# Side-chain recognition between a minibinder and FlgC

A methionine, the last of three spaced along one face of a helix, marked the binding site on FlgC, a rod protein of the bacterial flagellar basal body. All structures and binding effects described here were predicted by computation, not measured in a laboratory.

Target sequence: MDFMTAIDIGASALKAERTHLNVISMNLANAKTTRTVDGGPYRRKEVIFKETEVQSPFSKAMNSALDQEVKGVRVESVQNDRRPLKQVYEPGHPDANEEGYVSYPDINVVEEMTNMLQAMRAYEANVSTITTSKSMYSKALEIGR

Starting binder, 70 residues: DDDDDDESLERAIRMFVRIFRAAMDEDPSISVDEIAEILLEAALRMGFVPPEKADEMYEKLYNIFRKLRQ

In silico complex, binder last:
């Protein structure tokens, strides 16, 4: 396998991670959104992944060095979650129906935050240098200790 | 170049404020520094924030979230 193929595989995995994190962030930011431009409440989005069967010298070296399996993945689709909307009795709400109920997205904030943490940990081997930057920042602040 | 980076930072900050407000509604005891760290890491991985602006972004998120907690 050539060098360009190894770069393309790594770029694909990073793109999948970015899409996944963006979708989770959108769910979190819209957890209380009862009306979108489409006219209805926000629907929780889910990402469907497909594992990529890619065996490269880079992938093999990374798996061995990490003592763990690093698989190629890509986003197959982003689609609405099947969860039914939450009905909440709020008759004064502008989006309440004739019976006084408002439809909310069925989004659990704790669950979505957990999904975000898990997604970031799953790709840590291909990760930005956030841990290094934060460590260097924390060290600079603590020099005077 | 700085203008494009500043607009990207502002969009990310607006999104993360909405996320923090939703998190506070669900759990008022949520740690400000933990959420700021998580969202900064996500912003870096999503490409919203260049690594050289990571410290600036953290300080902004922390200060904004701390004030919103009050």
């Amino acid at each position: 396998m050539d060098f360009m193929t190894a770069i393309d595989i790594g770029a694909s995995a990073l793109k999948a991670e970015r899409t996944h994190l963006n979708v989770i962030s959108m769910n979190l930011a819209n957890a209380k959104t009862t009306r979108t431009v489409d006219g209805g409440p926000y629907r929780r989005k889910e990402v469907i992944f497909k594992e990529t069967e890619v065996q490269s010298p880079f992938s093999k070296a990374m798996n061995s060095a990490l003592d763990q399996e690093v698989k190629g993945v890509r986003v197959e689709s982003v689609q609405n979650d099947r969860r039914p909307l939450k009905q909440v009795y709020e008759p004064g709400h502008p989006d309440a129906n004739e019976e006084g109920y408002v439809s909310y997205p069925d989004i659990n904030v704790v669950e979505e935050m957990t999904n975000m943490l898990q997604a970031m940990r799953a790709y840590e081997a291909n990760v930005s240098t956030i841990t290094t930057s934060k460590s260097m920042y924390s060290k600079a602040l603590e020099i005077g200790r | 170049d700085d203008d494009d980076d500043d607009e990207s930072l502002e969009r990310a900050i607006r999104m993360f404020v909405r996320i923090f407000r939703a998190a506070m509604d669900e759990d008022p005891s949520i740690s400000v520094d933990e959420i700021a760290e998580i969202l900064l890491e996500a912003a870096l991985r999503m490409g919203f924030v260049p690594p050289e602006k990571a410290d600036e972004m953290y300080e902004k998120l922390y200060n904004i979230f701390r004030k919103l907690r009050q």

That methionine, target M120, lay in a hydrophobic stretch with L21, M113, M116 and L117, covered by the binder's second helix. The binder's first helix met target S25, L28 and A29 and the polar N30, K32 and T33. Each step modified the best design so far, called the parent sequence.

Step 1. Swapping in R18G and R45G was predicted to weaken binding. Binder R18 had hydrogen-bonded to target A29, N30 and T33, while binder R45 had formed a salt bridge with target E17. Glycine removed both side chains and may have loosened both helices. No reliable complex emerged.

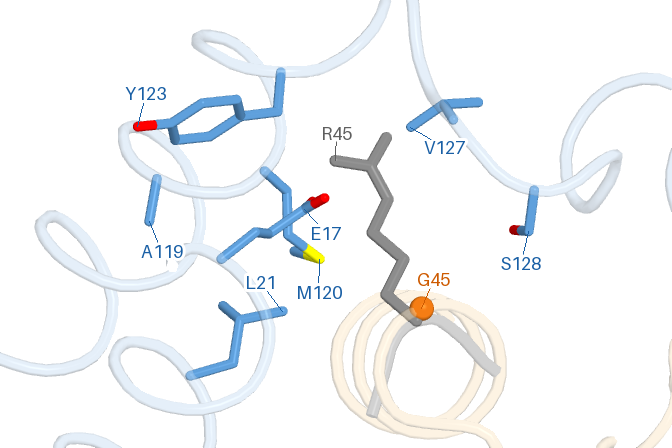
R45G overlaid on the parent pose near target E17, L21 and M120, with the old side chain gray, the new one orange and target residues blue. The close-ups each come from a single predicted structure, whose polar contacts are dashed; a bond that most other predictions lack is treated as absent in the text.

Step 2. For binding to FlgC, L39F with E41A was computed to be detrimental. These second-helix positions had rested against target M116 and M120, respectively. The variant could not be placed with confidence, so added bulk at one and lost packing at the other both remained possible causes.

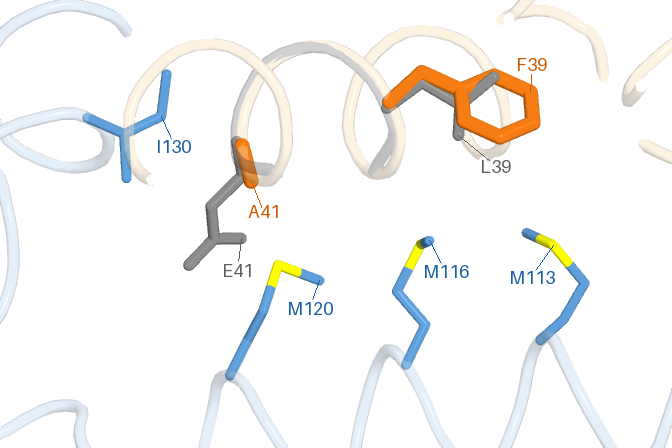
L39F and E41A overlaid on the parent pose near target M113, M116 and M120.

Step 3. In silico, the affinity of the I19T, D25Q and I38F variant declined relative to the parent sequence. Binder I19 had contacted target S25, L28 and A29, binder D25 had paired with target K32, and binder I38 had met target M113 and L117. Polarity, charge and size changed together, and no dependable pose distinguished their effects.

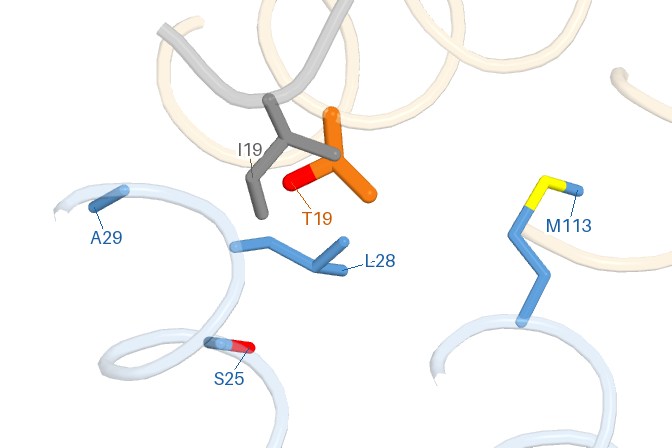
I19T beside target S25, L28 and A29.

Step 4. Incorporating A23V, E41K and M46Q was expected to reduce affinity. Binder A23 had grazed target V109, binder E41 had lain against target M120, and binder M46 against target L21 and N22. The charge reversal or the polar glutamine may have suited this surface poorly, but the new pose was uncertain.

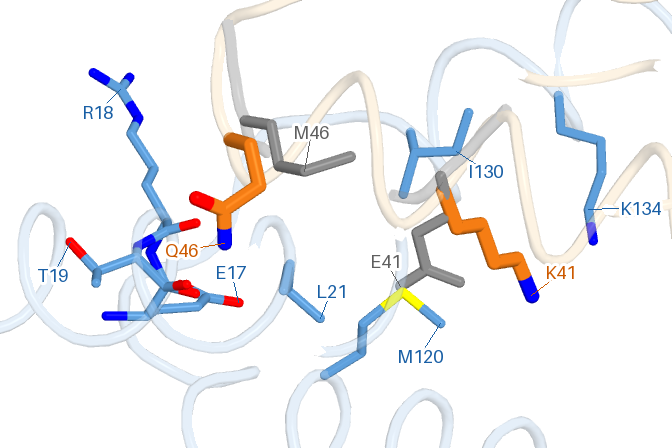
M46Q and E41K overlaid on the parent pose near target R18, L21 and M120.

Step 5. Swapping in R45M gave a far stronger predicted binder, which became the parent sequence. This second-helix position gave up its salt bridge to target E17 and its hydrogen bond to the M120 backbone. It kept its packing against target L21 and M120 and its backbone hydrogen bond to target R18, and now reached target Y123 and E124. A nonpolar side chain apparently suited these largely hydrophobic surroundings better than a charged one.

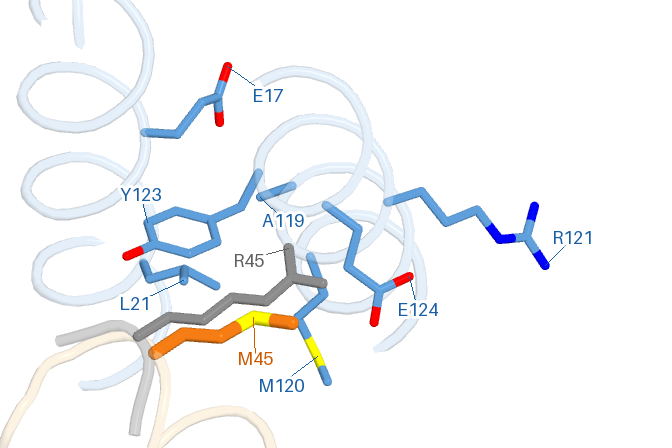
R45M among target E17, L21, M120, Y123 and E124.

Step 6. The combination of A23G, E26R and F48V was strongly detrimental to modelled binding. Binder E26 had leaned on target V109, while binder A23 and F48 had only brushed target V109 and N22, respectively. No trustworthy pose resulted. Glycine may have destabilized the first helix, or arginine may have been repelled by target K32.

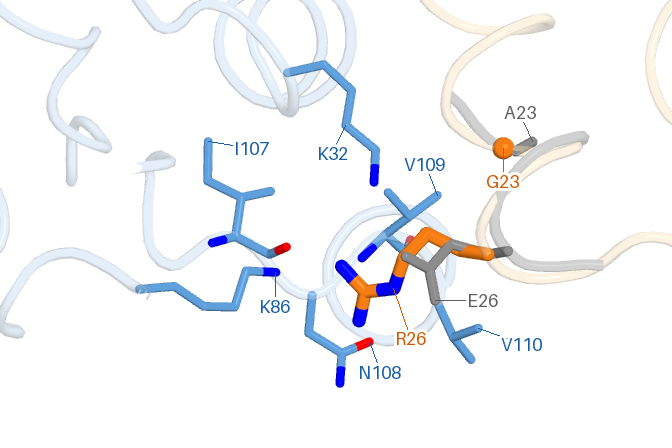
E26R and A23G overlaid on the parent pose near target K32, N108 and V109.

Step 7. The computed affinity of the A22E variant fell far below that of the parent sequence. In the first helix, alanine had sat just within reach of target L28, A31 and V109. Although the variant's placement was unresolved, this space probably could not accommodate a larger, charged group.

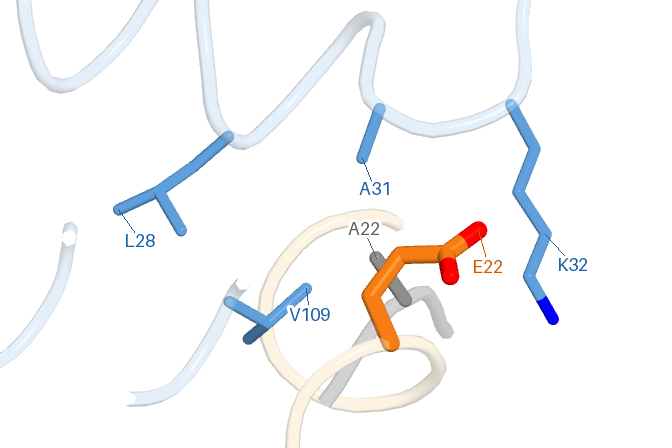
A22E beside target L28, A31, K32 and V109.

Step 8. Incorporating M46L was predicted to reduce affinity sharply. Leucine preserved this second-helix position's contacts with target L21 and N22 and added target R18, so the contacts did not explain the loss. Its branched shape may have fitted less well than flexible methionine.

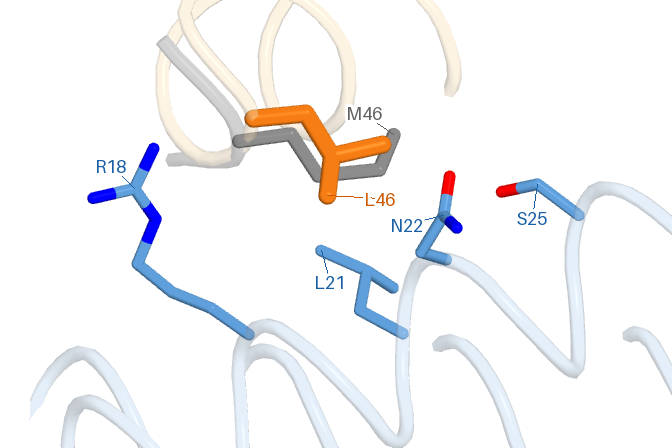
M46L beside target R18, L21 and N22.

Step 9. Swapping in M46H left a far weaker predicted binder. Methionine's packing against target L21 and N22 gave way to no well-defined complex. A rigid, polar ring appeared to be a poor replacement for a pliable, nonpolar chain.

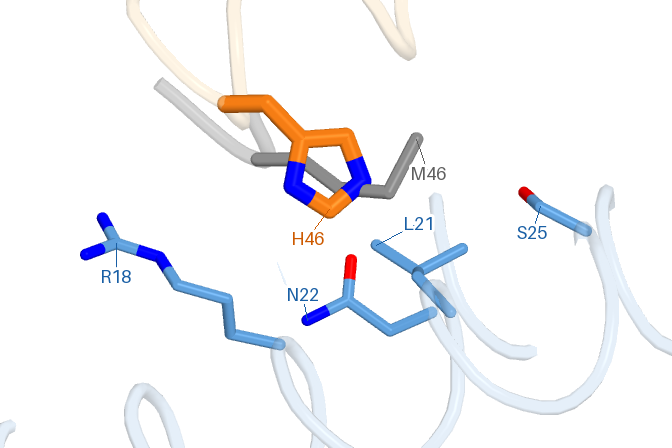
M46H beside target R18, L21 and N22.

Step 10. For predicted binding, L39G was highly detrimental. Binder L39 had rested on target M116, and without it no convincing pose was found. Glycine presumably removed hydrophobic packing and made the second helix less stable.

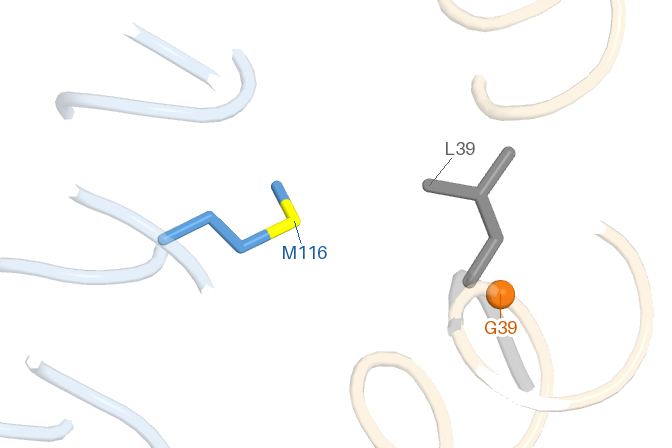
L39G opposite target M116.

Step 11. In silico, the affinity of the A42F and M45I variant improved, and both substitutions were carried forward. Where alanine had met only target M116, binder F42 spanned target L21, S25 and M116, plausibly helping by bridging two target helices. Binder I45 retained target M120, Y123 and the backbone bond to R18, but released L21 and E124. Elsewhere, binder M15 gained target A29 and binder E26 gained target N108, while binder I19 and L39 lost target S25 and M116, respectively.

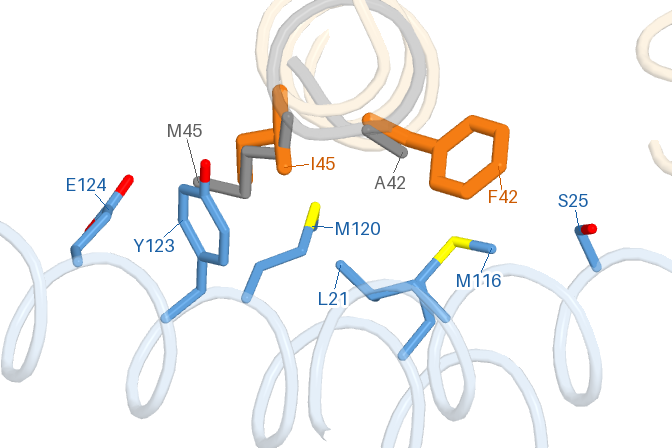
M45I and A42F among target L21, S25, M116, M120 and Y123.

Step 12. Incorporating R18K and I45M lowered the expected affinity. Lysine lost the hydrogen bond from binder R18 to the backbone of target A29, perhaps through its shorter reach. Methionine kept the contacts of binder I45 and added target E124. Either substitution could have contributed to the decline.

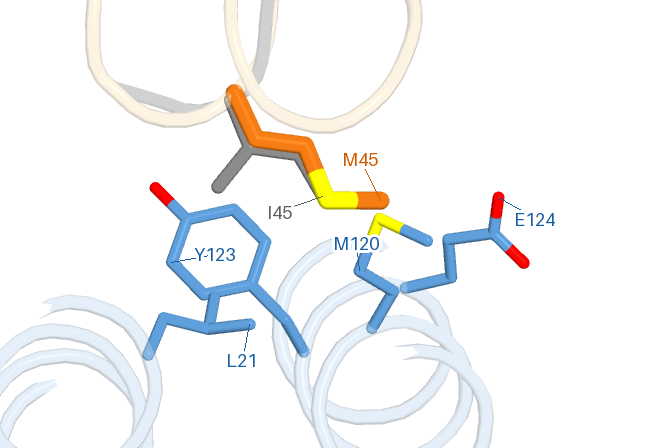
I45M beside target L21, M120, Y123 and E124.

Step 13. Swapping in Y62V left an about equally good predicted binder, and the parent sequence was retained. Neither residue at this third-helix position engaged the target steadily, which fitted the neutral result, although binder I45 picked up target L21.

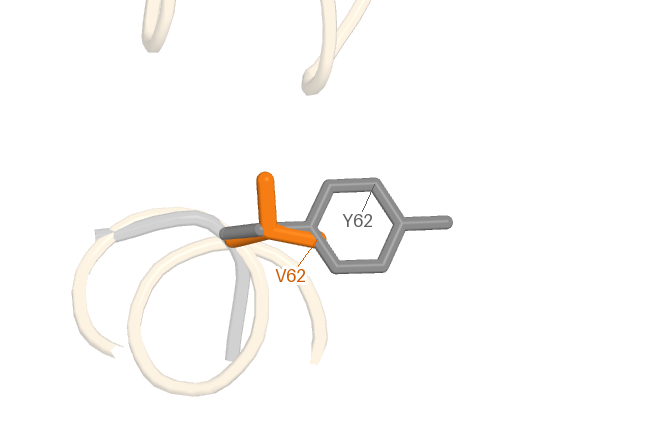
Y62V, with no target residue near enough to be drawn.

Step 14. On its own, I45M was detrimental to computed binding. Methionine still met target M120 and Y123 and added E124, but the backbone hydrogen bond to target R18 disappeared. That bond had survived in step 12, so a more general inference was that compact isoleucine fitted better alongside binder F42.

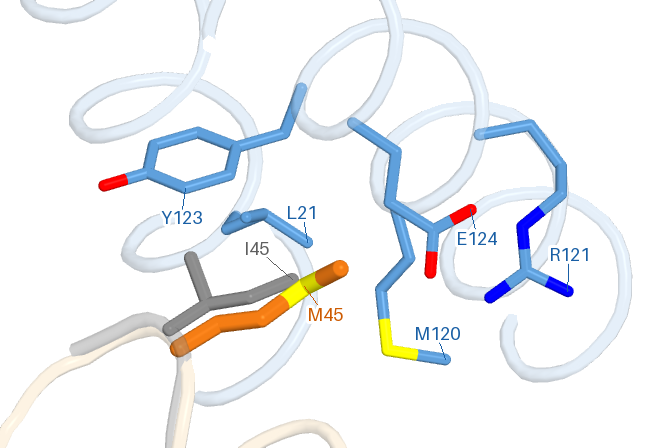
I45M near target M120, R121, Y123 and E124.

Step 15. The modelled affinity of the A23V, D27L and N63E variant improved, making it the parent sequence. Binder V23 settled against target M113, whereas alanine had only skimmed V109. In the following loop, binder L27 reached target V110, where aspartate had made no lasting contact. Position 63, in the third helix, remained off the interface.

Binder R18 also gained a hydrogen bond to target N30, and binder I19 and I45 gained target S25 and L21, respectively. The contacts that binder M15 and E26 had acquired in step 11 were lost. Wider hydrophobic coverage was the likely benefit, though none of the three substitutions was tested alone.

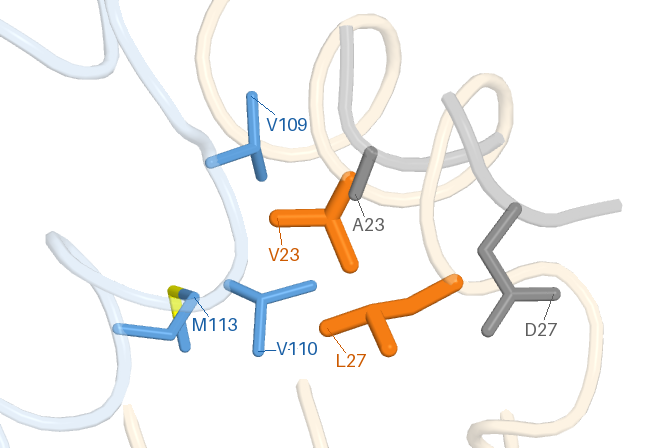
A23V and D27L beside target V109, V110 and M113.

Step 16. Incorporating M46T was predicted to reduce affinity. Methionine had pressed against target R18 and N22, whereas threonine only grazed these and L21. The short, branched side chain seemed unable to fill the space.

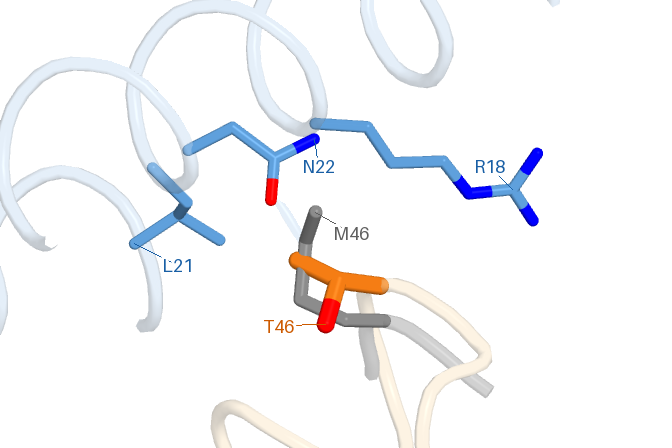
M46T beside target R18, L21 and N22.

Step 17. Swapping R18K and I45M into the updated parent sequence weakened predicted binding. Lysine still touched target A29 but lost arginine's hydrogen bonds to the A29 backbone, N30 and T33, a network better suited to a broad guanidinium group. Binder M45 traded target L21 for E124 and a backbone bond to target R18, while binder M46 gained target L21. These additions evidently did not compensate.

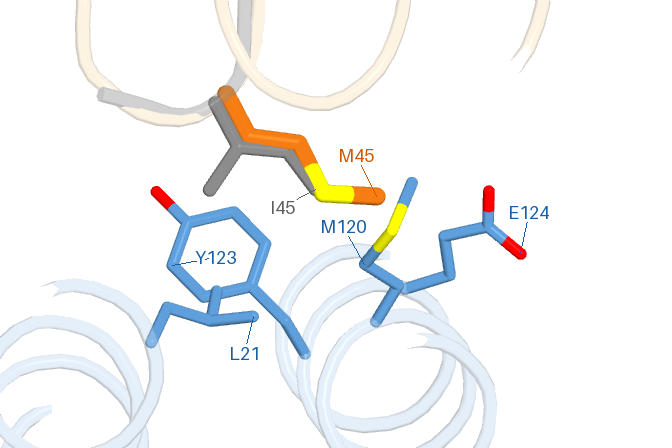
I45M among target L21, M120, Y123 and E124.

Step 18. For modelled binding, A43Y with I45M was severely detrimental. Neither residue at binder position 43 held a steady target contact. Binder M45 lost target L21 but gained E124 and a backbone hydrogen bond to Y123, and binder M15, F42 and M46 gained target A29, M120 and L21, respectively. The contacts did not account for so large a loss; tyrosine may have crowded the binder's own fold.

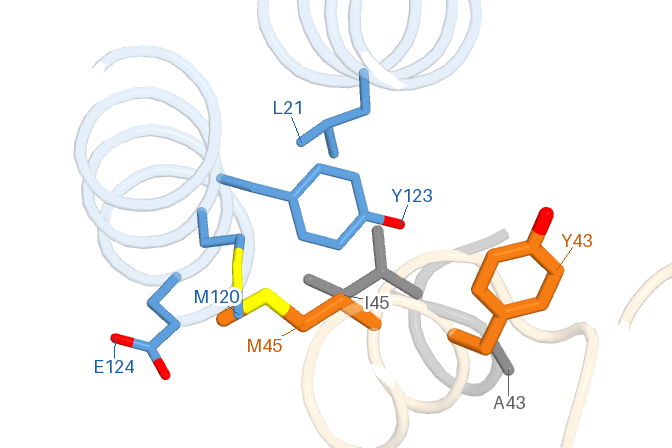
I45M and A43Y with target L21, M120, Y123 and E124.

The best design came from step 15 and carried A23V, D27L, A42F, R45I and N63E. It was predicted to bind far better than the starting design, with a confidently modelled interface.

Final binder: DDDDDDESLERAIRMFVRIFRAVMDELPSISVDEIAEILLEFALIMGFVPPEKADEMYEKLYEIFRKLRQ

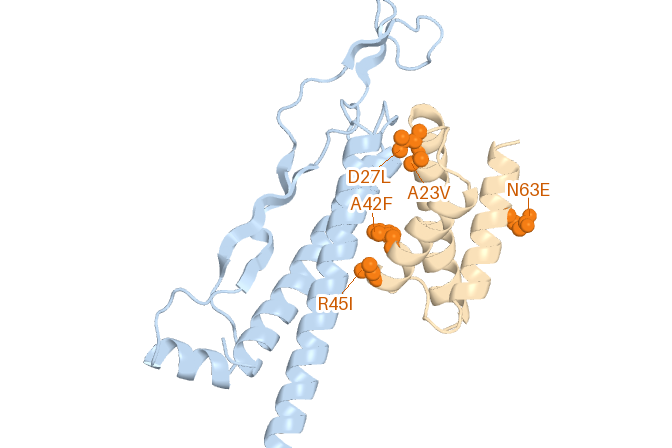
The whole final complex, with the target pale blue, the binder pale orange and side chains that differ from the start as orange spheres.

The predictions favored a largely hydrophobic second helix, with binder F42 across target L21, S25 and M116, and binder I38 against target M113 and L117. Binder position 45 needed a nonpolar side chain facing target L21, M120 and Y123, preferably isoleucine when F42 was present. Position 46 did best with flexible methionine.

Along the first helix and its loop, the favored design kept binder R18 for hydrogen bonding, M15 and I19 for packing around target S25, and binder E26 for a salt bridge to target K32. Binder V23 and L27 together extended nonpolar coverage to target M113 and V110. The predictions argued against glycine in the contacting helices, glutamate at binder position 22, branched or polar replacements at 46 and, less certainly, lysine at 18 or a bulky ring at 43.